The most distinctive feature of this site is a phenylalanine that sits exposed on a loop with charged neighbors close by: a greasy aromatic ring in an otherwise salty patch. Any binder that settles here has to satisfy both characters at once. The target is a DUF3846 domain-containing protein from the Bacillus cereus group, and the binder is a nanobody, a single antibody domain that makes contact mainly through three loops, CDR1 to CDR3. Nothing described here was made or tested in a laboratory; the structures and the effects on binding are all computed predictions.

Target sequence: MVLMSDTINVLHLEVEKEFIEKEVAKTDLHTLVGGDLKANNLTDTIVLWSNLNAAVLDLRPNVALVSQGNIYEYVRGNIFFTSVDEESGAAKSISEEEIEWILSKYKMTLNVNDTIAKTLVLN

Starting nanobody: DVQLVESGGGLVQPGGSLRLSCAASESNFRFIVLAWYRQGPGEQRELVAVINPDGSADYADSVKGRFTISRDNAKNMVYLLMSNLRPEDTAVYYCNRVDGGPWGQGTQVTVSS

This is the structural model for those sequences.
Amino acid sequence: MVLMSDTINVLHLEVEKEFIEKEVAKTDLHTLVGGDLKANNLTDTIVLWSNLNAAVLDLRPNVALVSQGNIYEYVRGNIFFTSVDEESGAAKSISEEEIEWILSKYKMTLNVNDTIAKTLVLN
Amino acid sequence: DVQLVESGGGLVQPGGSLRLSCAASESNFRFIVLAWYRQGPGEQRELVAVINPDGSADYADSVKGRFTISRDNAKNMVYLLMSNLRPEDTAVYYCNRVDGGPWGQGTQVTVSS
């Protein structure tokens, strides 16, 4: 009896929540963002996945992507991170080293009203 | 399902120092952005300091240069080192996740001559 699709370990971040590792069937990855997948390549092996239709669906902001001190993209809605197979581009389980890289880039900072901005500071 | 327990409060003279501790029982501690908050008499609770998973930190203007937040992920601990304490730092201090959760009992800090 085979009850399961191939599963991979992902790092998941819902809007206004903390990171959590999840084991998810590859066929169910889209449910983590609530629709079609959009890819942001963060490194040669790490991809941030979000909802492709986030703007049309008016999903709430989650994290901002920052390079050289500038926000270049506001990522909306729930997101997750995977590794990728460099040849096929297929998602595969995030490694511990890749999780540590993500955590080293993730910053929450205080602003004027003591509100907190979530960013991934990529450089 | 994060349990956070504050300790280390007490009575201290102005100009003194005190180190608060926060013990967590959460297995995902290394992923969590943690913070110290405080609530003075008759005041709303305010964010004092934030610490990211990698140990980088940010502070409210009122405590910059005087307070240091740190974490020990191996021991599931967060600390707040308070130096050059002032009477206006008198408050109950709370440790929590930045995105909320049940508040603990806190630890009282009283700065009085």

Residues are numbered sequentially along each chain as shown, not by an antibody scheme. The exposed phenylalanine is the target's F19. Around it lie the loop residues E16, K17 and E18, strand residues including L11, E21 and the run from Y106 to L110, and a helix offering E96, I99, E100, L103 and S104. In the starting model, the binder's F31 sat among L11, F19, I99 and L103, while charged pairs surrounded that greasy center: binder R30 with target E21 and E96, R97 with E18, D54 with K107, and D99 with K118.

The first mutant carried V33I, in CDR1. It was predicted to boost binding and became the parent. V33 had rested against the target's Y106 and M108; I33 kept both and added K107. The longer aliphatic side chain probably buried more surface, which would have outweighed the loss of R30's salt bridge with E21 and of two contacts with I116.

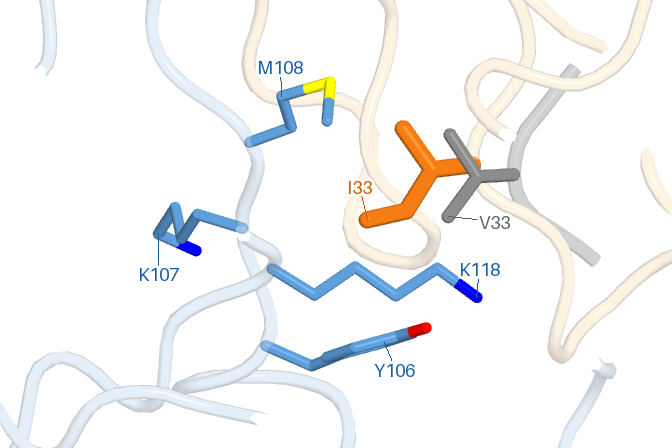
Close-up of V33I, with the old side chain gray, the new one orange and target residues Y106, K107, M108 and K118 blue. In every panel, a dashed line is a polar contact in that particular model; the description keeps to bonds found in a majority of the models.

The next mutant took the same position further, with I33F. This replacement was predicted to diminish binding, so the parent kept I33. F33 touched the same three target residues as I33 had, and the only listed loss was D99's packing against E16. The contacts do not really explain the result.

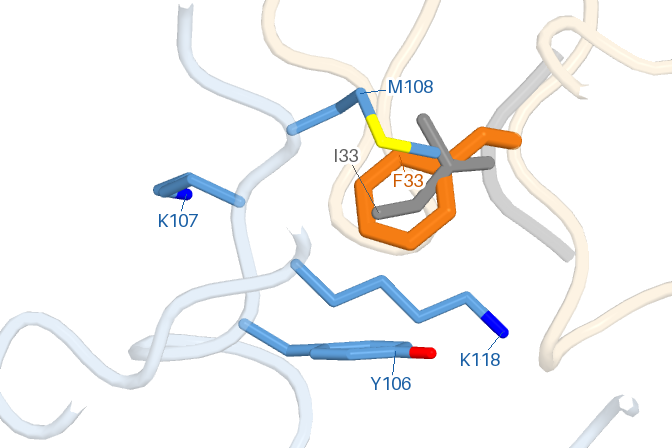
Close-up of I33F beside target residues Y106, K107, M108 and K118.

N28Q/D54P paired a CDR1 replacement with one in CDR2. The mutant was predicted to diminish binding sharply, and the parent stood. In the parent, N28 made only light contact with E18 and F19, whereas D54 held a salt bridge with K107. Neither new side chain could be placed with confidence. Proline has no charge to offer K107, which may be part of the trouble, but the pair was not separated.

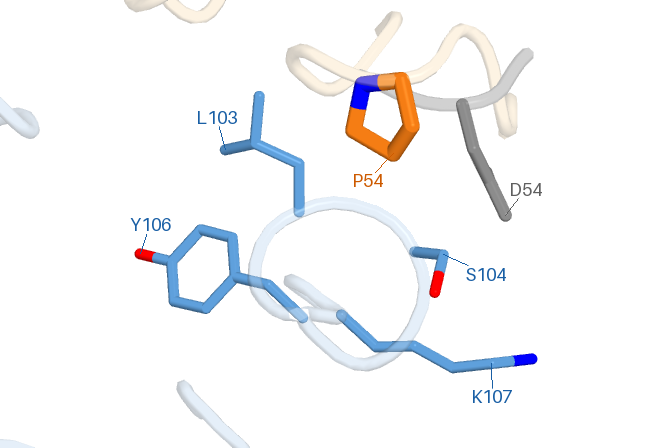
Close-up of D54P near target residues L103, S104, Y106 and K107.

R30S/S56Q/D99W touched all three loops. Binding was predicted to diminish by a wide margin, leaving the parent in place. R30 had been paired with E96 and E100 on the helix, and D99 with K118, while S56 only grazed K107. None of the three new residues had a trustworthy position. Two charged partners were removed together, a plausible cause, though the mutant cannot say which replacement mattered most.

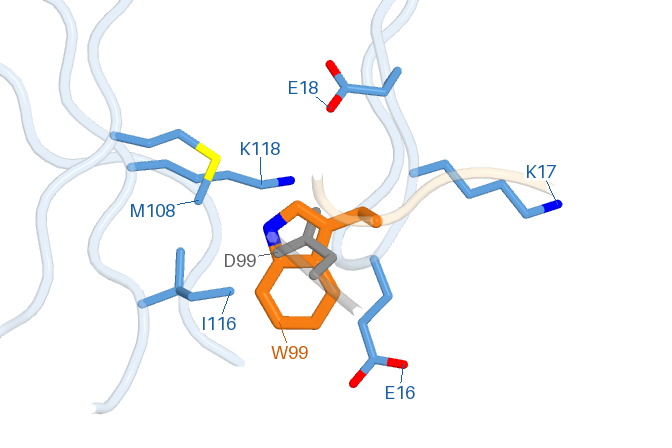
Close-up of D99W near target residues E16, K17, E18, M108, I116 and K118.

N52K/S56A stayed within CDR2. Again the forecast was strongly diminished binding, and the parent did not change. N52 had rested against K107 and hydrogen-bonded through its side chain to the backbone of M108; S56 was at most a light neighbor of K107. The model gave no reliable placement for either new residue. A lysine brought near the target's own K107 would likely be repelled.

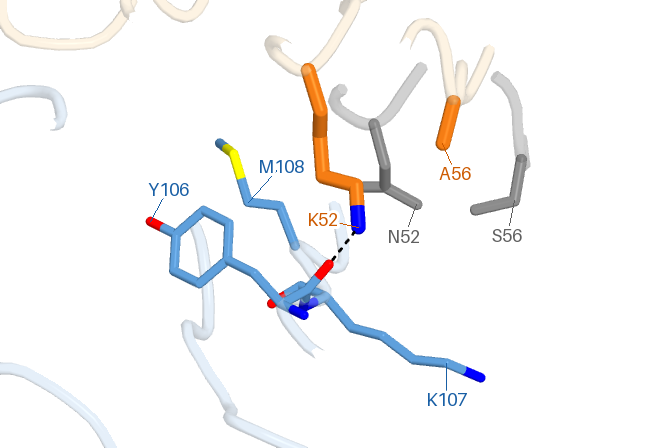
Close-up of N52K and S56A near target residues Y106, K107 and M108.

R30Y/D58L/Y59H combined one CDR1 replacement with two in CDR2. It was predicted to diminish binding greatly, so the parent was retained. Y30 found no lasting contact where R30 had bridged E96 and E100. L58 leaned on M108 and T109, but the hydrogen bond from D58 to the backbone of L110 was gone. H59 made no steady contact either, and P53 lost its hold on L103 and Y106. Lost polar and charged pairings probably contributed, in proportions this mutant leaves open.

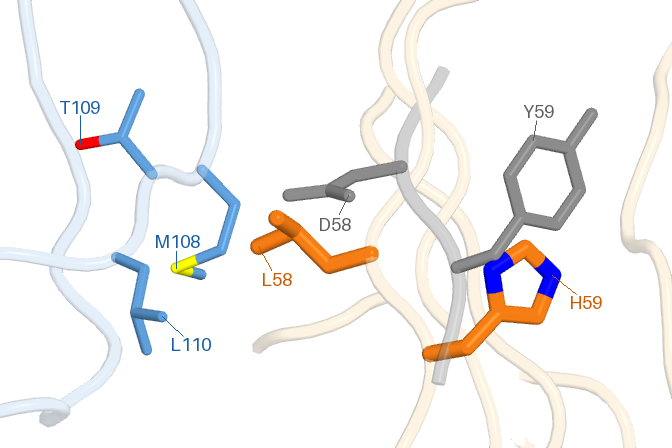
Close-up of D58L and Y59H near target residues M108, T109 and L110.

F31R was a single replacement at the center of CDR1. Predicted binding diminished drastically, and the parent kept its phenylalanine. F31 had touched L11, F19, E21, I99 and L103. R31 gained a salt bridge with E21 but held on only to L103 among the hydrophobic residues. One new charge pair apparently could not pay for an aromatic side chain lost from a greasy pocket.

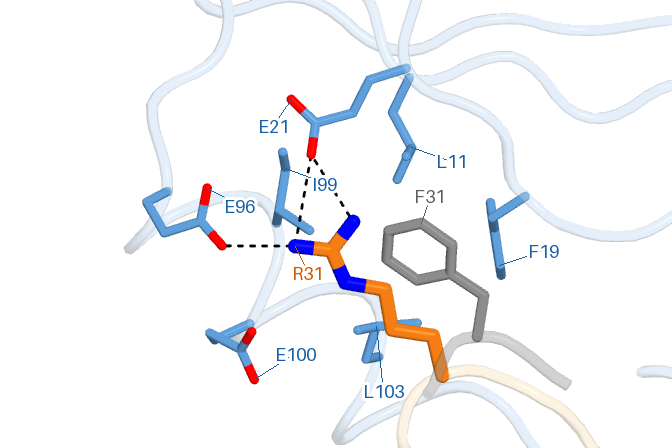
Close-up of F31R among target residues L11, F19, E21, E96, I99, E100 and L103.

P53L/V98I/D99N spread its replacements over CDR2 and CDR3. It was predicted to leave binding about unchanged, and the parent stayed. L53 exchanged Y106 for F19 while keeping L103, and I98 added I116 to M108. N99 gave up the salt bridge with K118 but made hydrogen bonds to K118 and to the backbone of K17. Gains and losses may have balanced, since asparagine is polar enough to replace some of what the charge had provided.

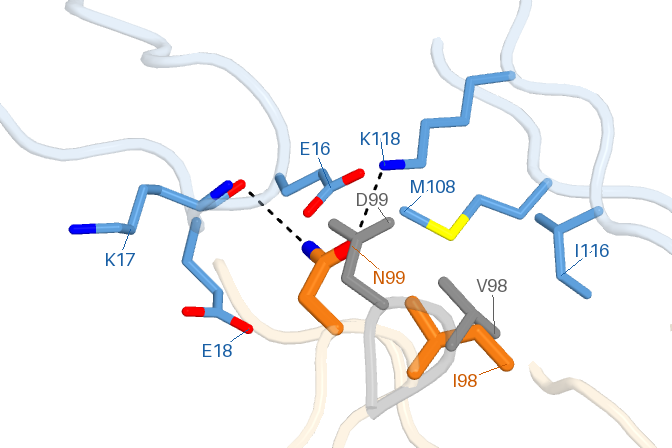
Close-up of V98I and D99N near target residues E16, K17, E18, M108, I116 and K118.

F31I/I32L reshaped two neighbors in CDR1. The mutant was predicted to diminish binding severely, and the parent was unchanged. I31 reached F19, I20 and L103 but no longer touched L11, E21 or I99, while L32 rested on E18 much as I32 had. D99 also lost its salt bridge with K118. Isoleucine is hydrophobic but smaller than phenylalanine and not aromatic, so it probably filled the pocket less well.

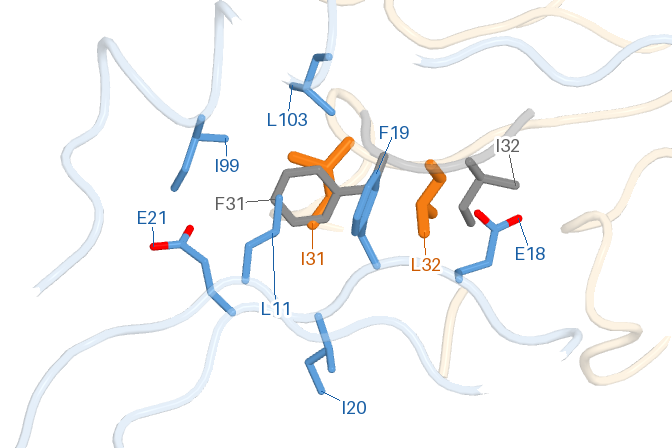
Close-up of F31I and I32L among target residues L11, E18, F19, I20, E21, I99 and L103.

Y59N changed a CDR2 residue at the rim of the interface. The prediction was for essentially no change in binding, and the parent was kept. Y59 had brushed against L110, and N59 did the same. A side chain that contributes so little contact can probably be exchanged at little cost.

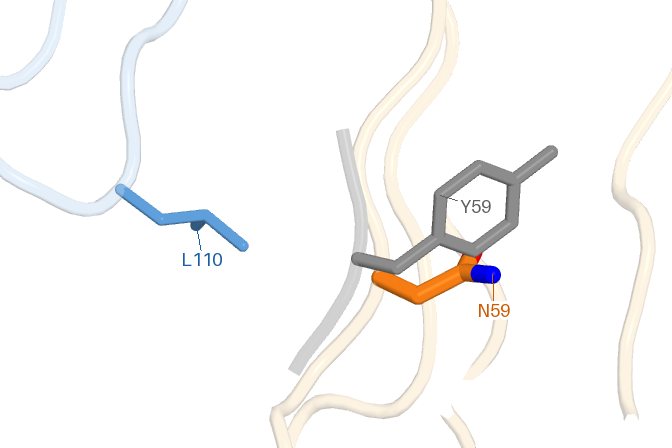
Close-up of Y59N beside target residue L110.

N28L tested another residue with slight contacts, near the start of CDR1. This one was predicted to diminish binding, and the parent retained N28. The asparagine had lightly met E18 and F19; the leucine instead lay against I20. A hydrophobic contact was gained, yet the outlook worsened, and the contacts alone do not show why.

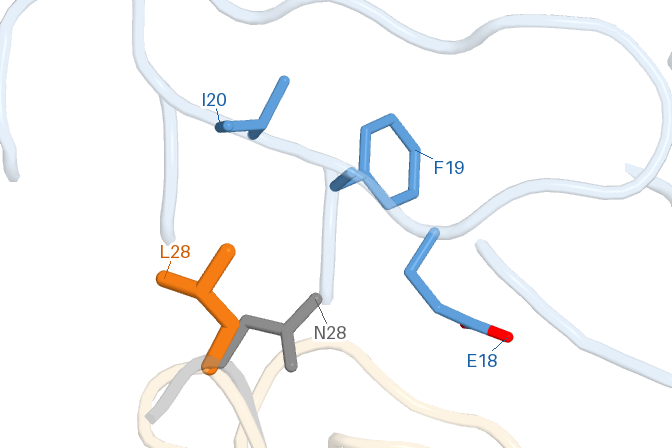
Close-up of N28L near target residues E18, F19 and I20.

I32S/I33F/D99Y joined two CDR1 replacements to one in CDR3. It was predicted to boost binding, and it became the new parent. S32 touched E18 only lightly. F33 now met F19 as well as Y106 and M108, and its backbone hydrogen-bonded to E18. Y99 traded the salt bridge with K118 for a hydrogen bond and lay against E16, K17 and M108. Added aromatic surface is a likely source of the gain. F33 had looked unfavorable alone, so its value seems to depend on its surroundings.

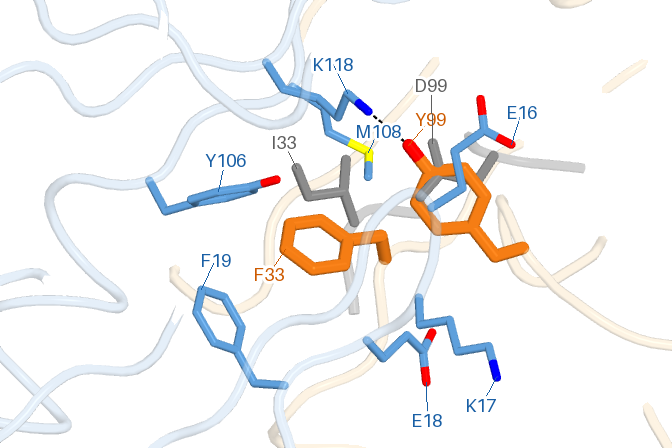
Close-up of I33F and D99Y near target residues E16, K17, E18, F19, Y106, M108 and K118.

D58F/R97S/Y99F altered one CDR2 and two CDR3 positions. Binding was predicted to diminish, so the parent, with S32, F33 and Y99, carried on. F58 touched M108 and L110 but lost D58's hydrogen bond to the backbone of L110. S97 kept a hydrogen bond to E18 in place of a salt bridge, and F99, without tyrosine's hydroxyl, lost the hydrogen bond to K118. All three replacements gave up polarity or charge, a shared and plausible weakness.

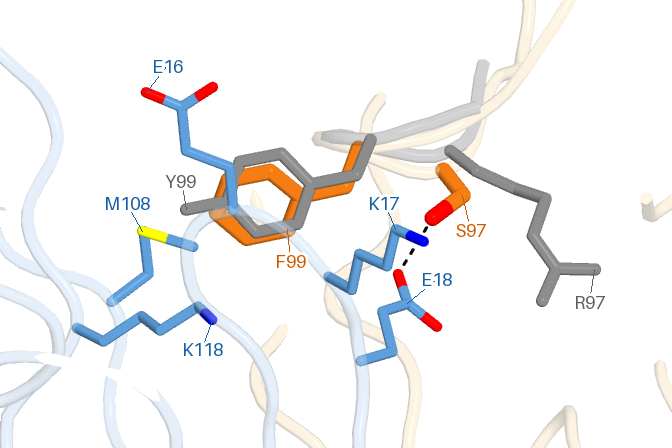
Close-up of R97S and Y99F near target residues E16, K17, E18, M108 and K118.

S32N was a lone replacement in CDR1. It was predicted to diminish binding, and S32 remained in the parent. N32 made fuller contact with E18 than the serine had, but R97 lost its salt bridge with that same glutamate, and F33 drew away from F19. The bulkier side chain may have crowded its neighbors around E18.

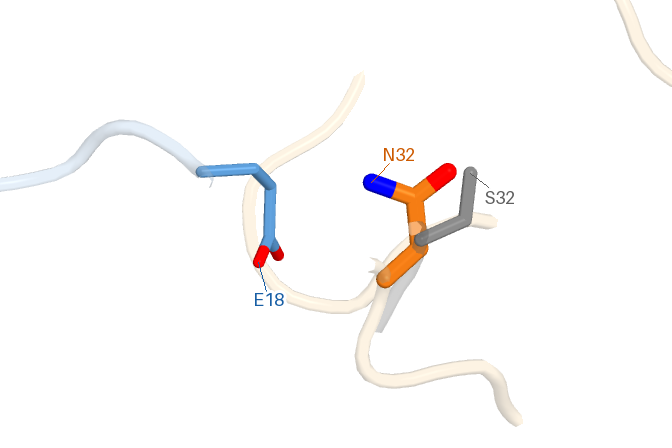
Close-up of S32N beside target residue E18.

R30Y, seen earlier in company, now came alone. It too was predicted to diminish binding, and the parent held on to its arginine. Y30 rested against L103, but the salt bridges with E96 and E100 vanished, as did P53's contact with L103. An uncharged ring is probably a poor substitute for a positive charge facing two glutamates.

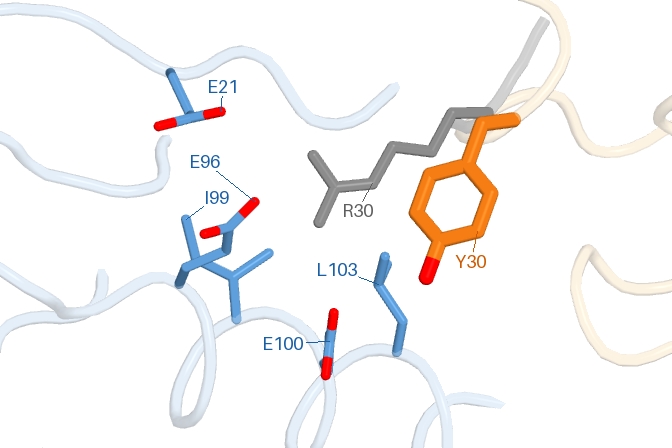
Close-up of R30Y near target residues E21, E96, I99, E100 and L103.

D54E/D58N/Y59I altered CDR2 at three points. The mutant was predicted to diminish binding heavily, and the parent was left as it was. E54 preserved the salt bridge with K107 and even gained L103. N58 hydrogen-bonded to the backbone of M108 rather than that of L110, and I59 touched L110 as faintly as Y59 had. Most contacts survived, so they do not account for so large a drop.

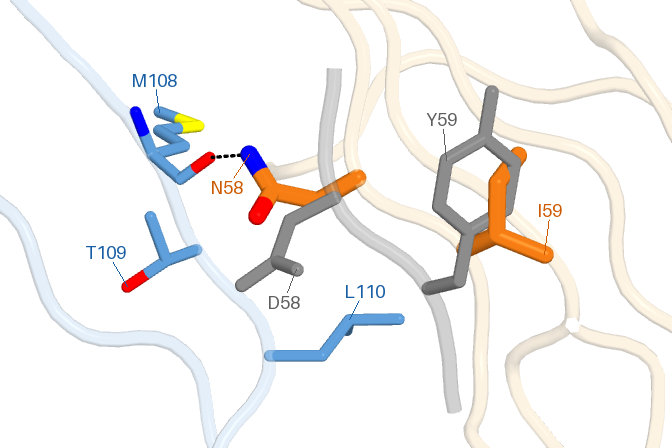
Close-up of D58N and Y59I near target residues M108, T109 and L110.

F33Y/P53Y put a tyrosine in CDR1 and another in CDR2. Together they were predicted to boost binding, and this mutant became the parent. Y33 kept every contact of F33, including the backbone hydrogen bond to E18. Y53 still touched L103 and added both packing and a hydrogen bond with E100. The new contacts at position 53 suggest that tyrosine's mix of ring and hydroxyl suited the helix, though the two replacements were not tested apart.

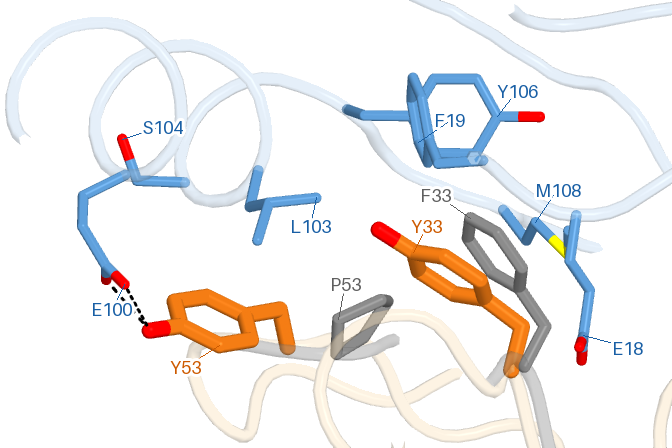
Close-up of F33Y and P53Y near target residues E18, F19, E100, L103, S104, Y106 and M108.

Y33F/V98I returned position 33 to phenylalanine and enlarged a CDR3 side chain. The pair was predicted to boost binding, and it replaced the parent. F33 kept its earlier contacts and added L13 and the side of E18. I98 stayed against I116 but left M108, as did Y99, while N52 picked M108 up. A more hydrophobic residue at 33 probably sat better among these neighbors, but the share owed to I98 is unknown.

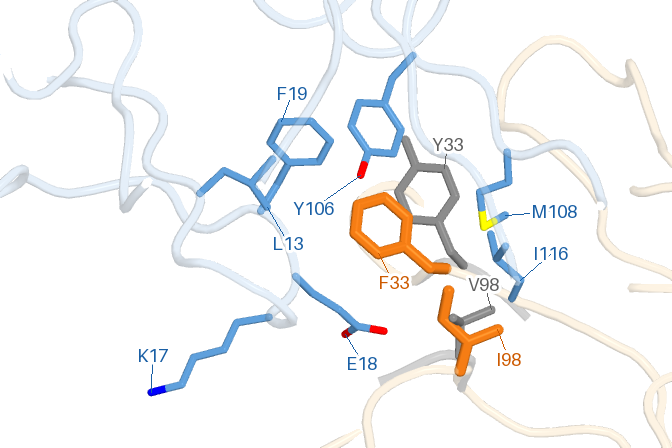
Close-up of Y33F and V98I near target residues L13, K17, E18, F19, Y106, M108 and I116.

That mutant is the best design overall, and its predicted binding is far stronger than that of the starting nanobody. It differs from the start by I32S, V33F, P53Y, V98I and D99Y.

Best design: DVQLVESGGGLVQPGGSLRLSCAASESNFRFSFLAWYRQGPGEQRELVAVINYDGSADYADSVKGRFTISRDNAKNMVYLLMSNLRPEDTAVYYCNRIYGGPWGQGTQVTVSS

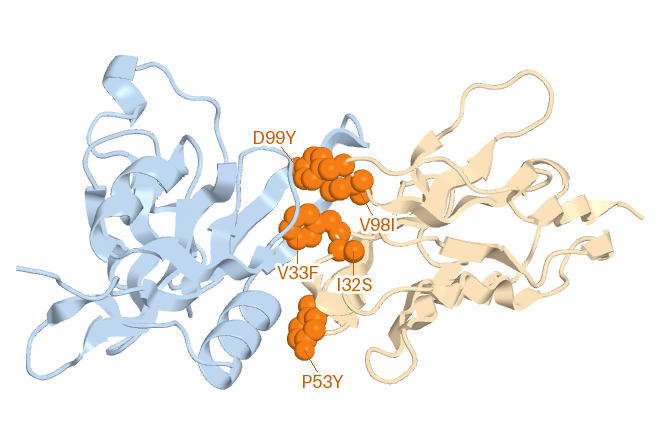
The whole final complex, with the target pale blue, the binder pale orange and the side chains that differ from the start shown as orange spheres.

What does this target want from a binder? The predictions favor an aromatic core ringed by matched charges. Binder position 31 carries the center and calls for phenylalanine: arginine failed there alone, and isoleucine failed alongside a second change. Position 33 wants a sizeable hydrophobic side chain, but the best choice depends on context, since phenylalanine looked worse than isoleucine in one background and featured in improved combinations later.

Around that core, position 30 favors arginine, facing E21, E96 and E100; tyrosine was worse even as a lone replacement. Aspartate at 54, opposite K107, and arginine at 97, opposite E18, also look worth keeping, as do N52 and D58, whose side chains hydrogen-bond to the target's backbone. The evidence for these four comes only from combined replacements, so it is less firm.

Tyrosine is favored at 53, where it can meet E100 and L103, and at 99, where it can lie along the E16 to K17 loop and still hydrogen-bond to K118. Both arrived with other changes, as did serine at 32, although the larger asparagine was worse there on its own. Isoleucine at 98 is acceptable, its own benefit unproven. Position 59 tolerated asparagine, while leucine at 28 was unfavorable.

The predictions advise against putting a charge into the greasy pocket, placing a positive charge beside K107, or giving up a polar partner merely to gain hydrophobic surface. They also teach a broader habit: judge a replacement together with its neighbors, because the same side chain can look poor in one parent and useful in another.